The target is the RHS repeat protein from Escherichia coli.

Target sequence: MEYGPFDLPVARTDGEGHRWWYRYDKDTLQLTEVINPQGESYLYVLDNCGRVTEERDWGGVVWRYRYDADGLCTARVNGLEETILYSRDAAGRLAEVITPEGKTQYAYDKSGRLTGIFSPDGISQRTGYDERGRVNVTTQGRRAGKDHQKFTFCTK

Starting binder sequence: MERKLPFRVFDANGQRIPELLEAPSIEELLEELKKYTGEEVAIIQESKNEYIVLVGDKIYFIELIPR

Predicted starting complex, target first:
């Protein structure tokens, strides 16, 4: 990793010897551009609060992001008319994610820990916690018997 | 040795984390996320190009950027 002013990474050589470059806003020092080894630019547009409001990936696809007054993302929209909406519960926790494919719902216990994810394709994950707070995930649905998803979590 | 894969990482507020854009694999991206947040990280759900991950006690989203 090569560093420029303010100890910001400006260039890197990957394991294949290919070069990547990083550019920053001169005033905020926030990352605004990643240049891949082919010379193509990934671009970020930030608002006055330093949040990403727009990006253009290396394939030229533009995503725009909307935020509420508390800084929580409420929507992602691309130029292909894909819209992803986010809703929160009364405690400010993520309650639903709505895409063209349907609605994913999130459930929590009374202590605020995630207990379930319910996908529109009929696949669900349920989370349990042991006495040490370590999470165990069980996947249910039409893929549960073939590609059973098992995850081990480390607690605090 | 491996090509870097492009990802979009979103924090628990749904805010883009632009510094976490490329890694050789999802596993290596999660190690960078652990360093970035200082929290333990684990995948809760994996679908076609999307990962839901638990970072401490909060949900983050990771998208593998399609080609």
């Amino acid at each position: 990793m090569e560093y420029g002013p303010f100890d910001l990474p400006v260039a890197r050589t990957d394991g294949e010897g290919h070069r990547w470059w990083y550019r920053y806003d001169k005033d905020t020092l926030q990352l605004t551009e990643v240049i891949n080894p082919q010379g193509e630019s990934y671009l970020y547009v930030l608002d006055n609060c330093g949040r990403v409001t727009e990006e253009r990936d290396w394939g030229g696809v533009v995503w725009r992001y909307r935020y509420d007054a508390d800084g929580l993302c409420t929507a992602r929209v691309n130029g292909l008319e894909e819209t992803i909406l986010y809703s929160r519960d009364a405690a400010g926790r993520l309650a639903e994610v709505i895409t063209p494919e349907g609605k994913t719902q999130y459930a929590y216990d009374k202590s605020g820990r995630l207990t379930g994810i319910f996908s529109p394709d009929g696949i669900s994950q349920r989370t349990g916690y042991d006495e040490r707070g370590r999470v165990n995930v069980t996947t249910q649905g039409r893929r549960a018997g073939k590609d059973h998803q098992k995850f081990t979590f480390c607690t605090k | 040795m491996e090509r870097k894969l492009p990802f979009r990482v979103f924090d628990a507020n749904g805010q883009r984390i632009p510094e976490l854009l490329e890694a050789p694999s999802i596993e290596e991206l999660l190690e960078e996320l652990k360093k970035y947040t200082g929290e333990e990280v684990a995948i809760i759900q994996e679908s076609k190009n999307e990962y839901i991950v638990l970072v401490g006690d909060k949900i983050y989203f990771i998208e593998l950027i399609p080609r």

Every structure and binding outcome below is a computed prediction, and none has been tested by experiment.

## Mutant 1

A12G, R16K, E22Q and L54V together were predicted to diminish binding sharply, and no reliable complex emerged. In the binder's loops, R16 had formed a salt bridge with target E55 and a hydrogen bond with target Y42, while E22 had paired with target R12. Lysine offers fewer hydrogen-bond donors than arginine and glutamine has no charge, so both sites may have suffered.

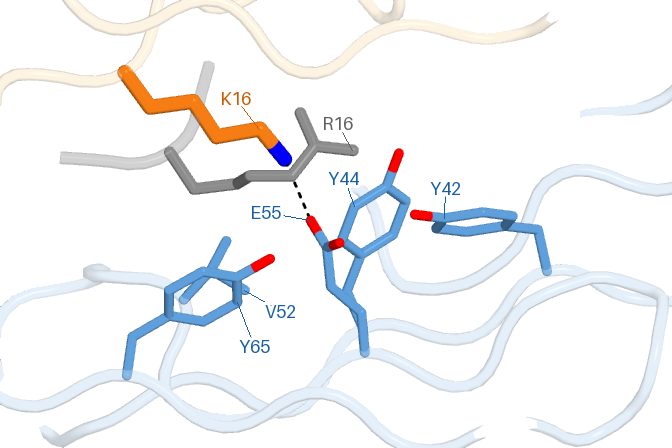
R16K near target Y42, V52 and E55, with the old side chain gray, the new one orange and target residues blue. The close-ups each come from a single predicted structure, whose polar contacts are dashed; the discussion ignores those that don't recur across predictions.

## Mutant 2

K4N, R8N, E63I and I65L brought a large predicted drop in binding. R8, on the binder's first strand, had formed salt bridges with target E55 and D57, and E63, on the fourth, had paired with target R76. Neither replacement could form such pairs, which may explain why the model could not place the binder with confidence.

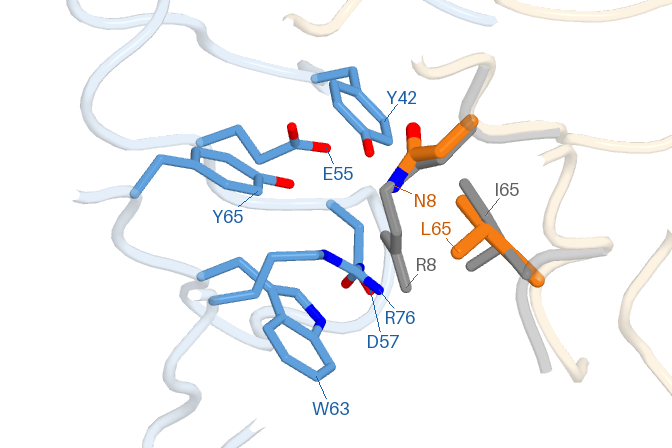
R8N and I65L overlaid on the parent's pose, near target Y42, E55, D57 and W63.

## Mutant 3

N13R and I44V were predicted to boost binding, and this mutant became the parent sequence. The binder's loop arginine kept the backbone hydrogen bonds to target C73 and R88 and added a bond to the backbone of target D70. On the second strand, the smaller valine still lay against target I117 and V137 and now also met T127. Either substitution could have supplied the gain.

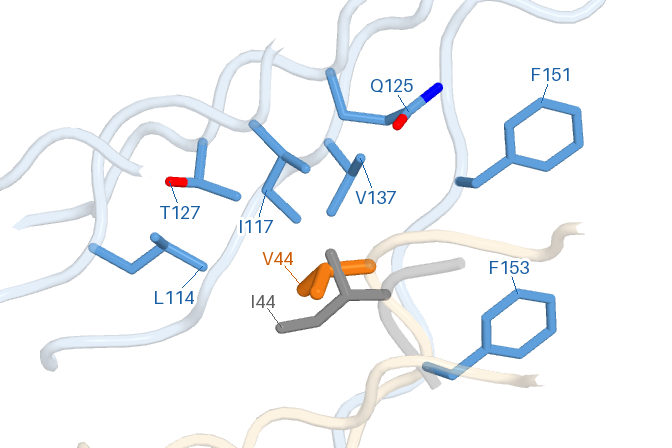
I44V beside target I117, T127 and V137.

## Mutant 4

With A12V, L21V and F61Q, predicted binding fell steeply. Binder position 12 kept its backbone bond to target R88, but shortening loop residue L21 removed its packing against target Y42. On the fourth strand, glutamine hydrogen-bonded to target Y86 but gave up phenylalanine's contacts with target L94 and V97. The new bond was probably poor compensation for the lost hydrophobic packing.

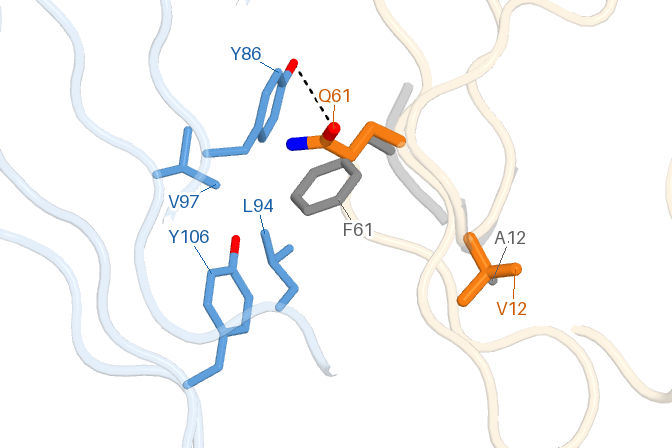
F61Q and A12V, with target Y86, L94, V97 and Y106.

## Mutant 5

R8S, E40M, I52T and I65A were predicted to diminish binding greatly, leaving no dependable pose. Serine could not replace the salt bridges of binder R8. The mutant also trimmed two binder isoleucines: I52 on the third strand, which had rested on target Y106 and I117, and I65 in the tail, which had met target W63, N78 and L80. Any of these losses could have mattered.

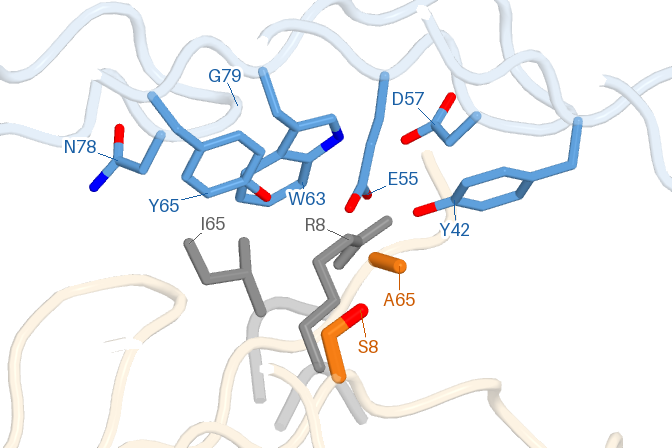
R8S and I65A near target Y42, E55, D57 and W63.

## Mutant 6

The loop substitutions R16L and E22L lowered predicted binding substantially. Binder L16 packed against target Y44 and V52 but lost the salt bridge to E55 and the contact with Y65. Nearby, binder P18 lost its backbone bond to target Y44. Binder L22 traded a hydrogen bond with target W58 for packing against W20 and W58, a reasonable chemical match, so position 16 seemed the likelier problem.

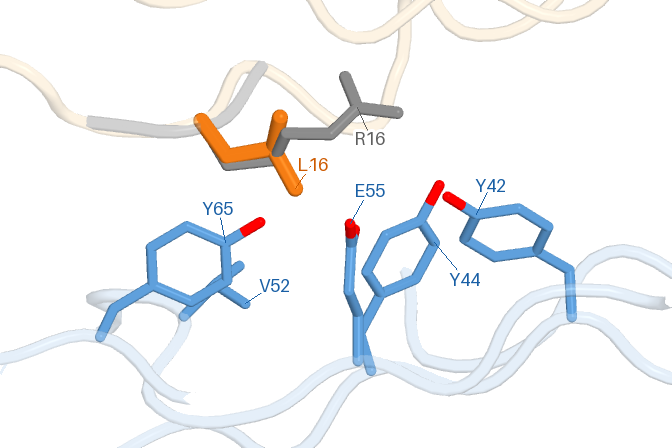
R16L among target Y44, V52, E55 and Y65.

## Mutant 7

For Q15H, E19A and I59V, the prediction was much weaker binding, with the binder's position uncertain. In the parent, loop residue Q15 had lain against target R51 and Y67 and bonded to the backbone of G71. Binder E19 had only grazed target L31, while I59 on the fourth strand had packed against target Y108 and L114. These contacts did not single out a cause.

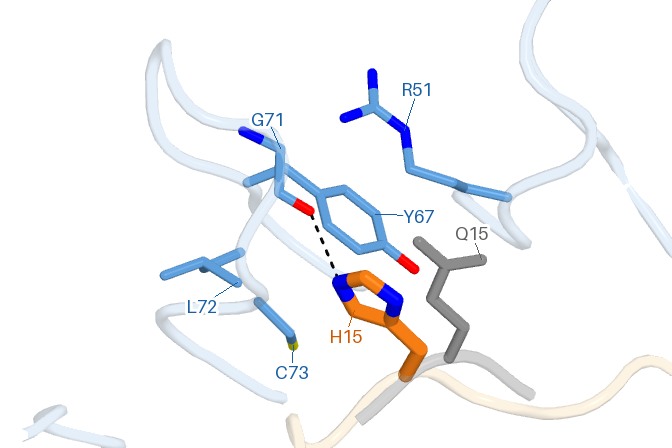
Q15H beside target R51, Y67 and G71.

## Mutant 8

R8I, A12M, Q15R and E40R were predicted to diminish binding severely, and no credible complex formed. Isoleucine took away the charge that binder R8 had offered to target E55 and D57. The new arginines may have added repulsion, since binder position 15 had faced target R51 and position 40 had brushed target K156.

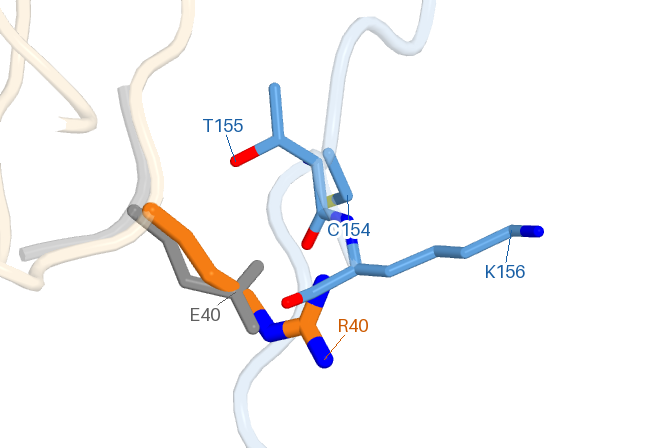
E40R overlaid on the parent's pose, near target C154, T155 and K156.

## Mutant 9

A large loss of predicted binding followed R8G, V44T and Q45E, again without a trustworthy pose. Glycine removed the binder's R8 side chain altogether. On the second strand, threonine brought a hydroxyl to where valine had met target I117 and V137, and glutamate put a charge where glutamine had bonded to target S119 and Q125. Each was a plausible liability.

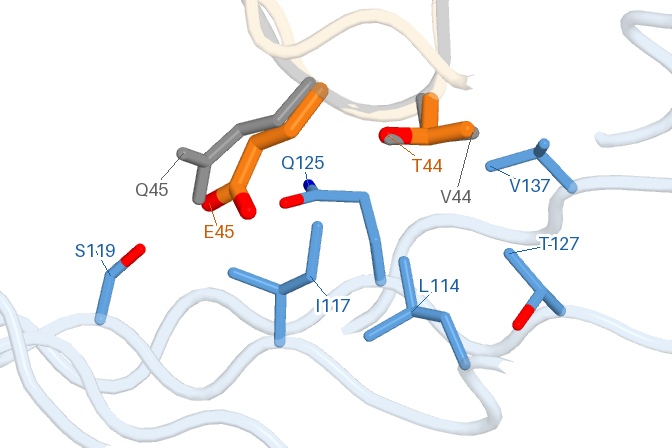
V44T and Q45E overlaid on the parent's pose, near target I117, S119, Q125 and V137.

## Mutant 10

P6F and R13N left predicted binding essentially unchanged, and the parent sequence was kept. The binder's new loop phenylalanine packed against target W20 and W58, where proline had made no consistent contact. Binder N13 kept its contacts with target L72 and C73 but lost the bonds to D70 and R88. The two effects may have cancelled, or both may have been small.

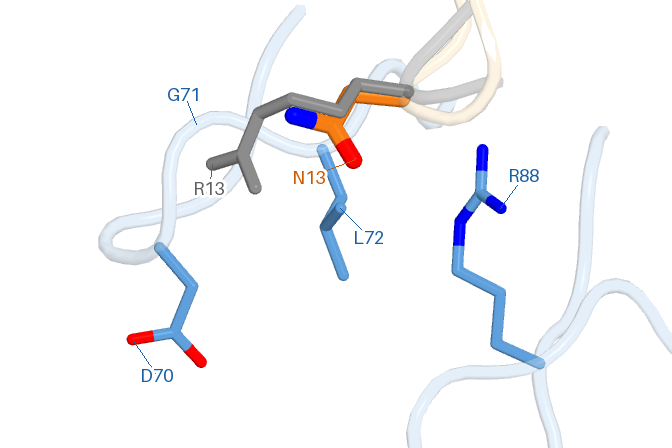
R13N near target D70, L72 and R88.

## Mutant 11

R16L, I59V, I65V and R67Q were predicted to diminish binding markedly, and the model found no convincing pose. Leucine again removed the binder's partner for target E55 at position 16. The valines shortened side chains that had reached target Y108 and L114 from position 59, and target W63 and L80 from position 65. Binder R67 had little contact to lose.

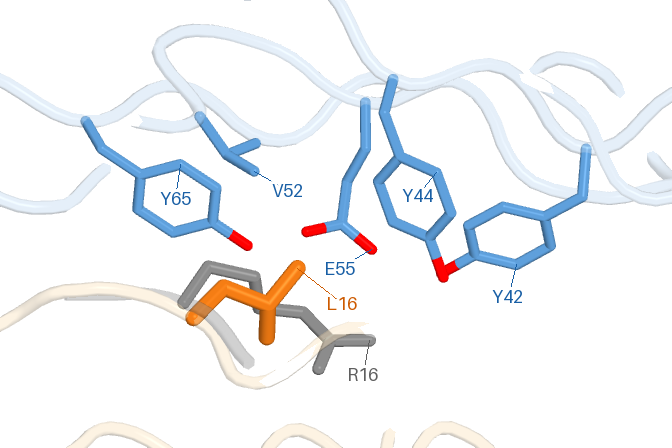
R16L overlaid on the parent's pose, near target Y44, V52, E55 and Y65.

## Mutant 12

Predicted binding was far weaker with R13M, Q15E, R16K and I52V, which gave no reliable complex. Three substitutions fell in the binder loop that had hydrogen-bonded to the backbone of target D70, G71 and C73, and the fourth shortened a contact with target Y106 and I117. As in mutant 1, keeping a positive charge at binder position 16 did not preserve the pose, though lysine was never tested alone.

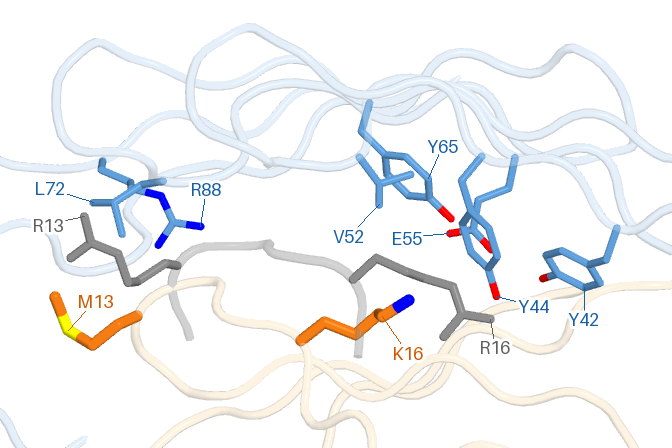
R16K and R13M near target V52, E55, L72 and R88.

## Mutant 13

R13N, R16L and E22V were predicted to diminish binding, though less drastically than mutant 6. Binder N13 lost the bond to target D70, and V22 exchanged a hydrogen bond with target W58 for packing on W20. Binder L16 again met target Y44 and V52 while giving up E55 and Y65. The repeated decline suggested that hydrophobic contact could not replace arginine's combination of charge and packing.

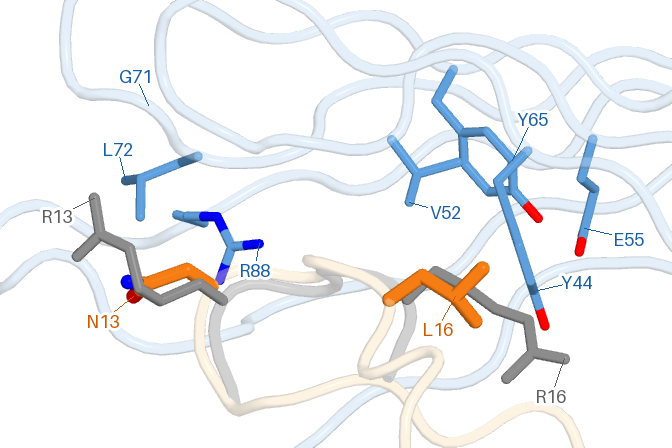
R16L and R13N with target Y44, V52, E55, L72 and R88.

## Mutant 14

P18N, N49Q and E50I caused a steep predicted decline and left the binder without a settled position. Binder P18 had nestled against target Y44 and V52, and asparagine probably made that loop both more flexible and more polar. On the third strand, isoleucine could not keep the salt bridge between binder E50 and target R76. Binder N49 had been only marginally involved.

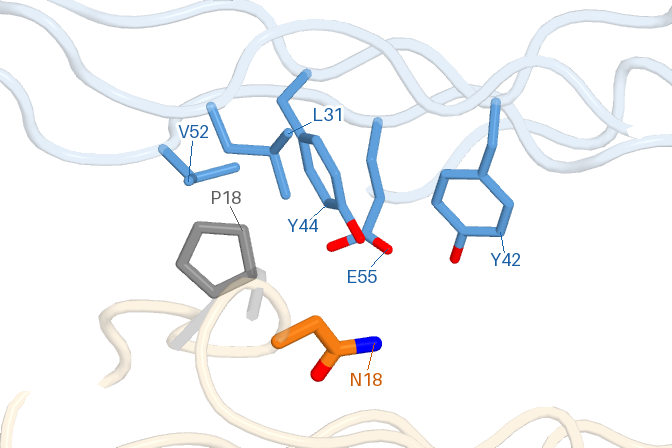
P18N overlaid on the parent's pose, near target Y42, Y44 and V52.

## Mutant 15

A12S, Q45K and D57R were predicted to boost binding, making this the new parent sequence. Binder S12 kept the backbone bond to target R88, and K45 kept the hydrogen bond to target S119 while losing the one to Q125. In a binder loop, R57 replaced an aspartate with no lasting contact, bonding to the backbone of target S111 and lying against R113 despite their like charges. That added contact was a plausible, unproven source of the gain.

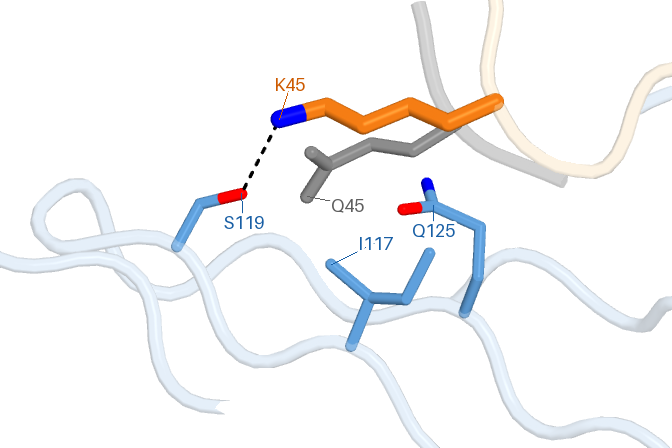
Q45K beside target I117, S119 and Q125.

## Mutant 16

M1G, Q15H and R67Q made no appreciable difference to predicted binding and were not adopted. Both ends of the binder had little or no target contact before or after. Histidine reproduced glutamine's packing against target R51 and Y67 and its bond to the backbone of G71. Binder position 15 could therefore accept histidine in this parent, suggesting that it had not been the sole trouble in mutant 7.

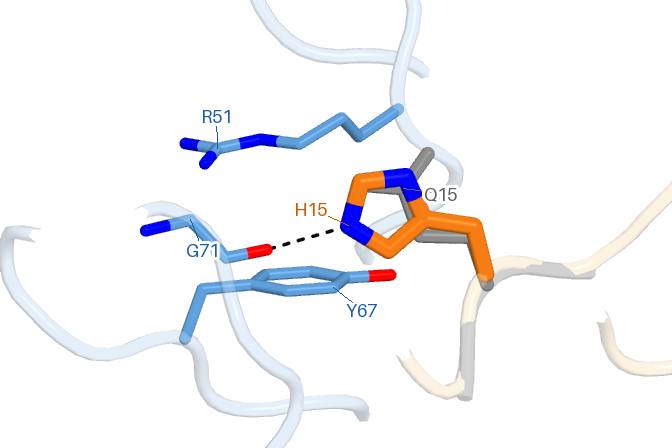
Q15H with target R51, Y67 and G71.

## Mutant 17

R13N, Q15N, E22L and K45Q lowered predicted binding. Binder N13 kept the parent's contacts, and Q45 regained a bond to target Q125. Binder L22 swapped polar contacts with target R12 and Y22 for added packing on W58. Asparagine at binder position 15 lost both target Y67 and the bond to G71. It was apparently too short, making it a likely contributor to the decline.

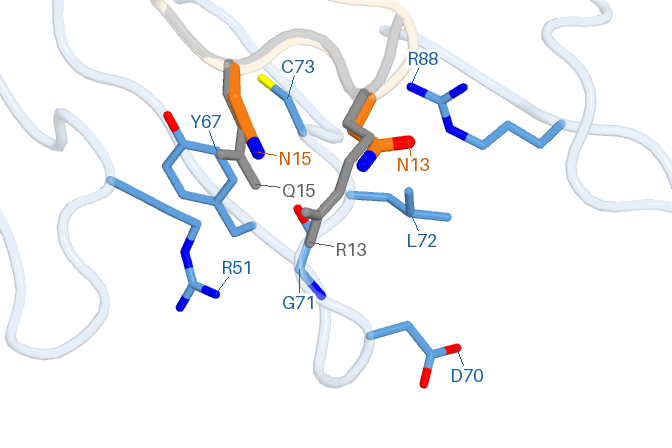
R13N and Q15N near target R51, Y67, G71, L72 and R88.

## Mutant 18

M1G, E22L, F61L and R67Q were predicted to boost binding, and all were carried into the parent sequence. Binder G1 made a backbone-to-backbone hydrogen bond with target G15, while Q67 stayed clear of the target. Binder L22 gave up the salt bridge to target R12 and the bond to Y22 but packed against both W20 and W58, whose broad rings suit a hydrophobic partner.

Binder L61 only skimmed target Y86, L94 and Y106, so its contacts did not explain the gain. Since E22L had also appeared in two poorer mutants, the credit belonged to the combination.

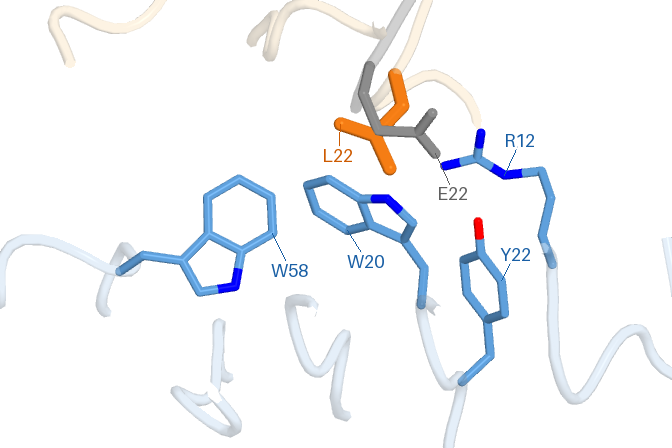
E22L among target R12, W20, Y22 and W58.

## Mutant 19

K4M, L22P, K45E and E46R were predicted to diminish binding heavily, so the parent sequence stood. Binder M4 removed a like-charge pairing with target R12 and packed against R12, D14 and W20. However, binder P22 met target W20 and Y22 but lost W58, and E45 lost the hydrogen bond to target S119. Position 46 stayed out of contact. The two losses, or a loop distorted by proline, may have outweighed the new packing.

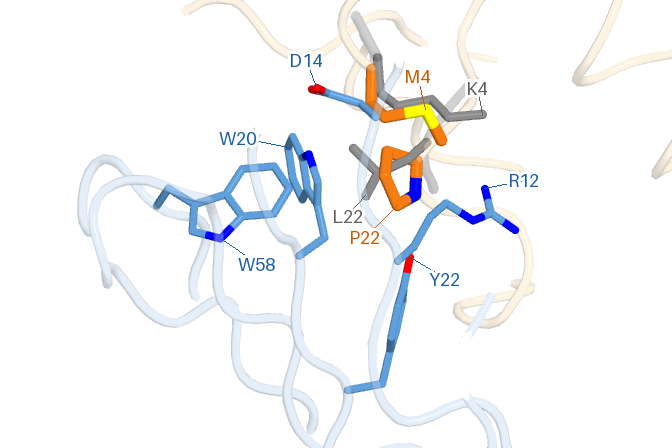
L22P and K4M near target R12, D14, W20, Y22 and W58.

## The best design and what the target favors

Mutant 18 was the best design, with a confidently modelled interface and far stronger predicted binding than the start. It carried M1G, A12S, N13R, E22L, I44V, Q45K, D57R, F61L and R67Q.

Final binder sequence: GERKLPFRVFDSRGQRIPELLLAPSIEELLEELKKYTGEEVAIVKESKNEYIVLVGRKIYLIELIPQ

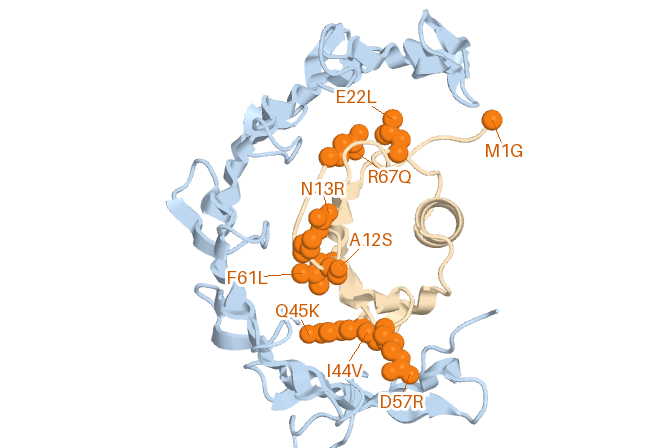
The final complex, with the target pale blue, the binder pale orange and side chains that differ from the start as orange spheres.

The predictions favored arginine at binder positions 8 and 16, facing the target's acidic E55 and D57 and the surrounding tyrosines. Every mutant that replaced either fared worse, although each also carried other substitutions. Beside them, binder positions 12 and 13 held target R88 and C73 through backbone bonds, and position 15 suited glutamine or histidine, both long enough to reach target Y67 and G71. Binder E63 supplied a counter-charge for target R76.

Elsewhere, the preference was mostly for hydrophobic packing. Binder F10 lay on target Y65, P18 on Y44 and V52, L21 and L22 on the patch around W20, Y42 and W58, and I65 on Y42. Binder V44, I52, L54 and I59 covered target Y106, L114, I117, V135 and V137. Hydrogen-bond donors suited binder position 45, facing target S119, and position 57, facing target S111.

With the caution that no substitution was tested alone, the predictions argued against replacing binder R8, R16 or P18, shortening L21, I52, I59 or I65, and introducing asparagine at 15, proline at 22, glutamate at 45, or polar side chains at 44 and 61.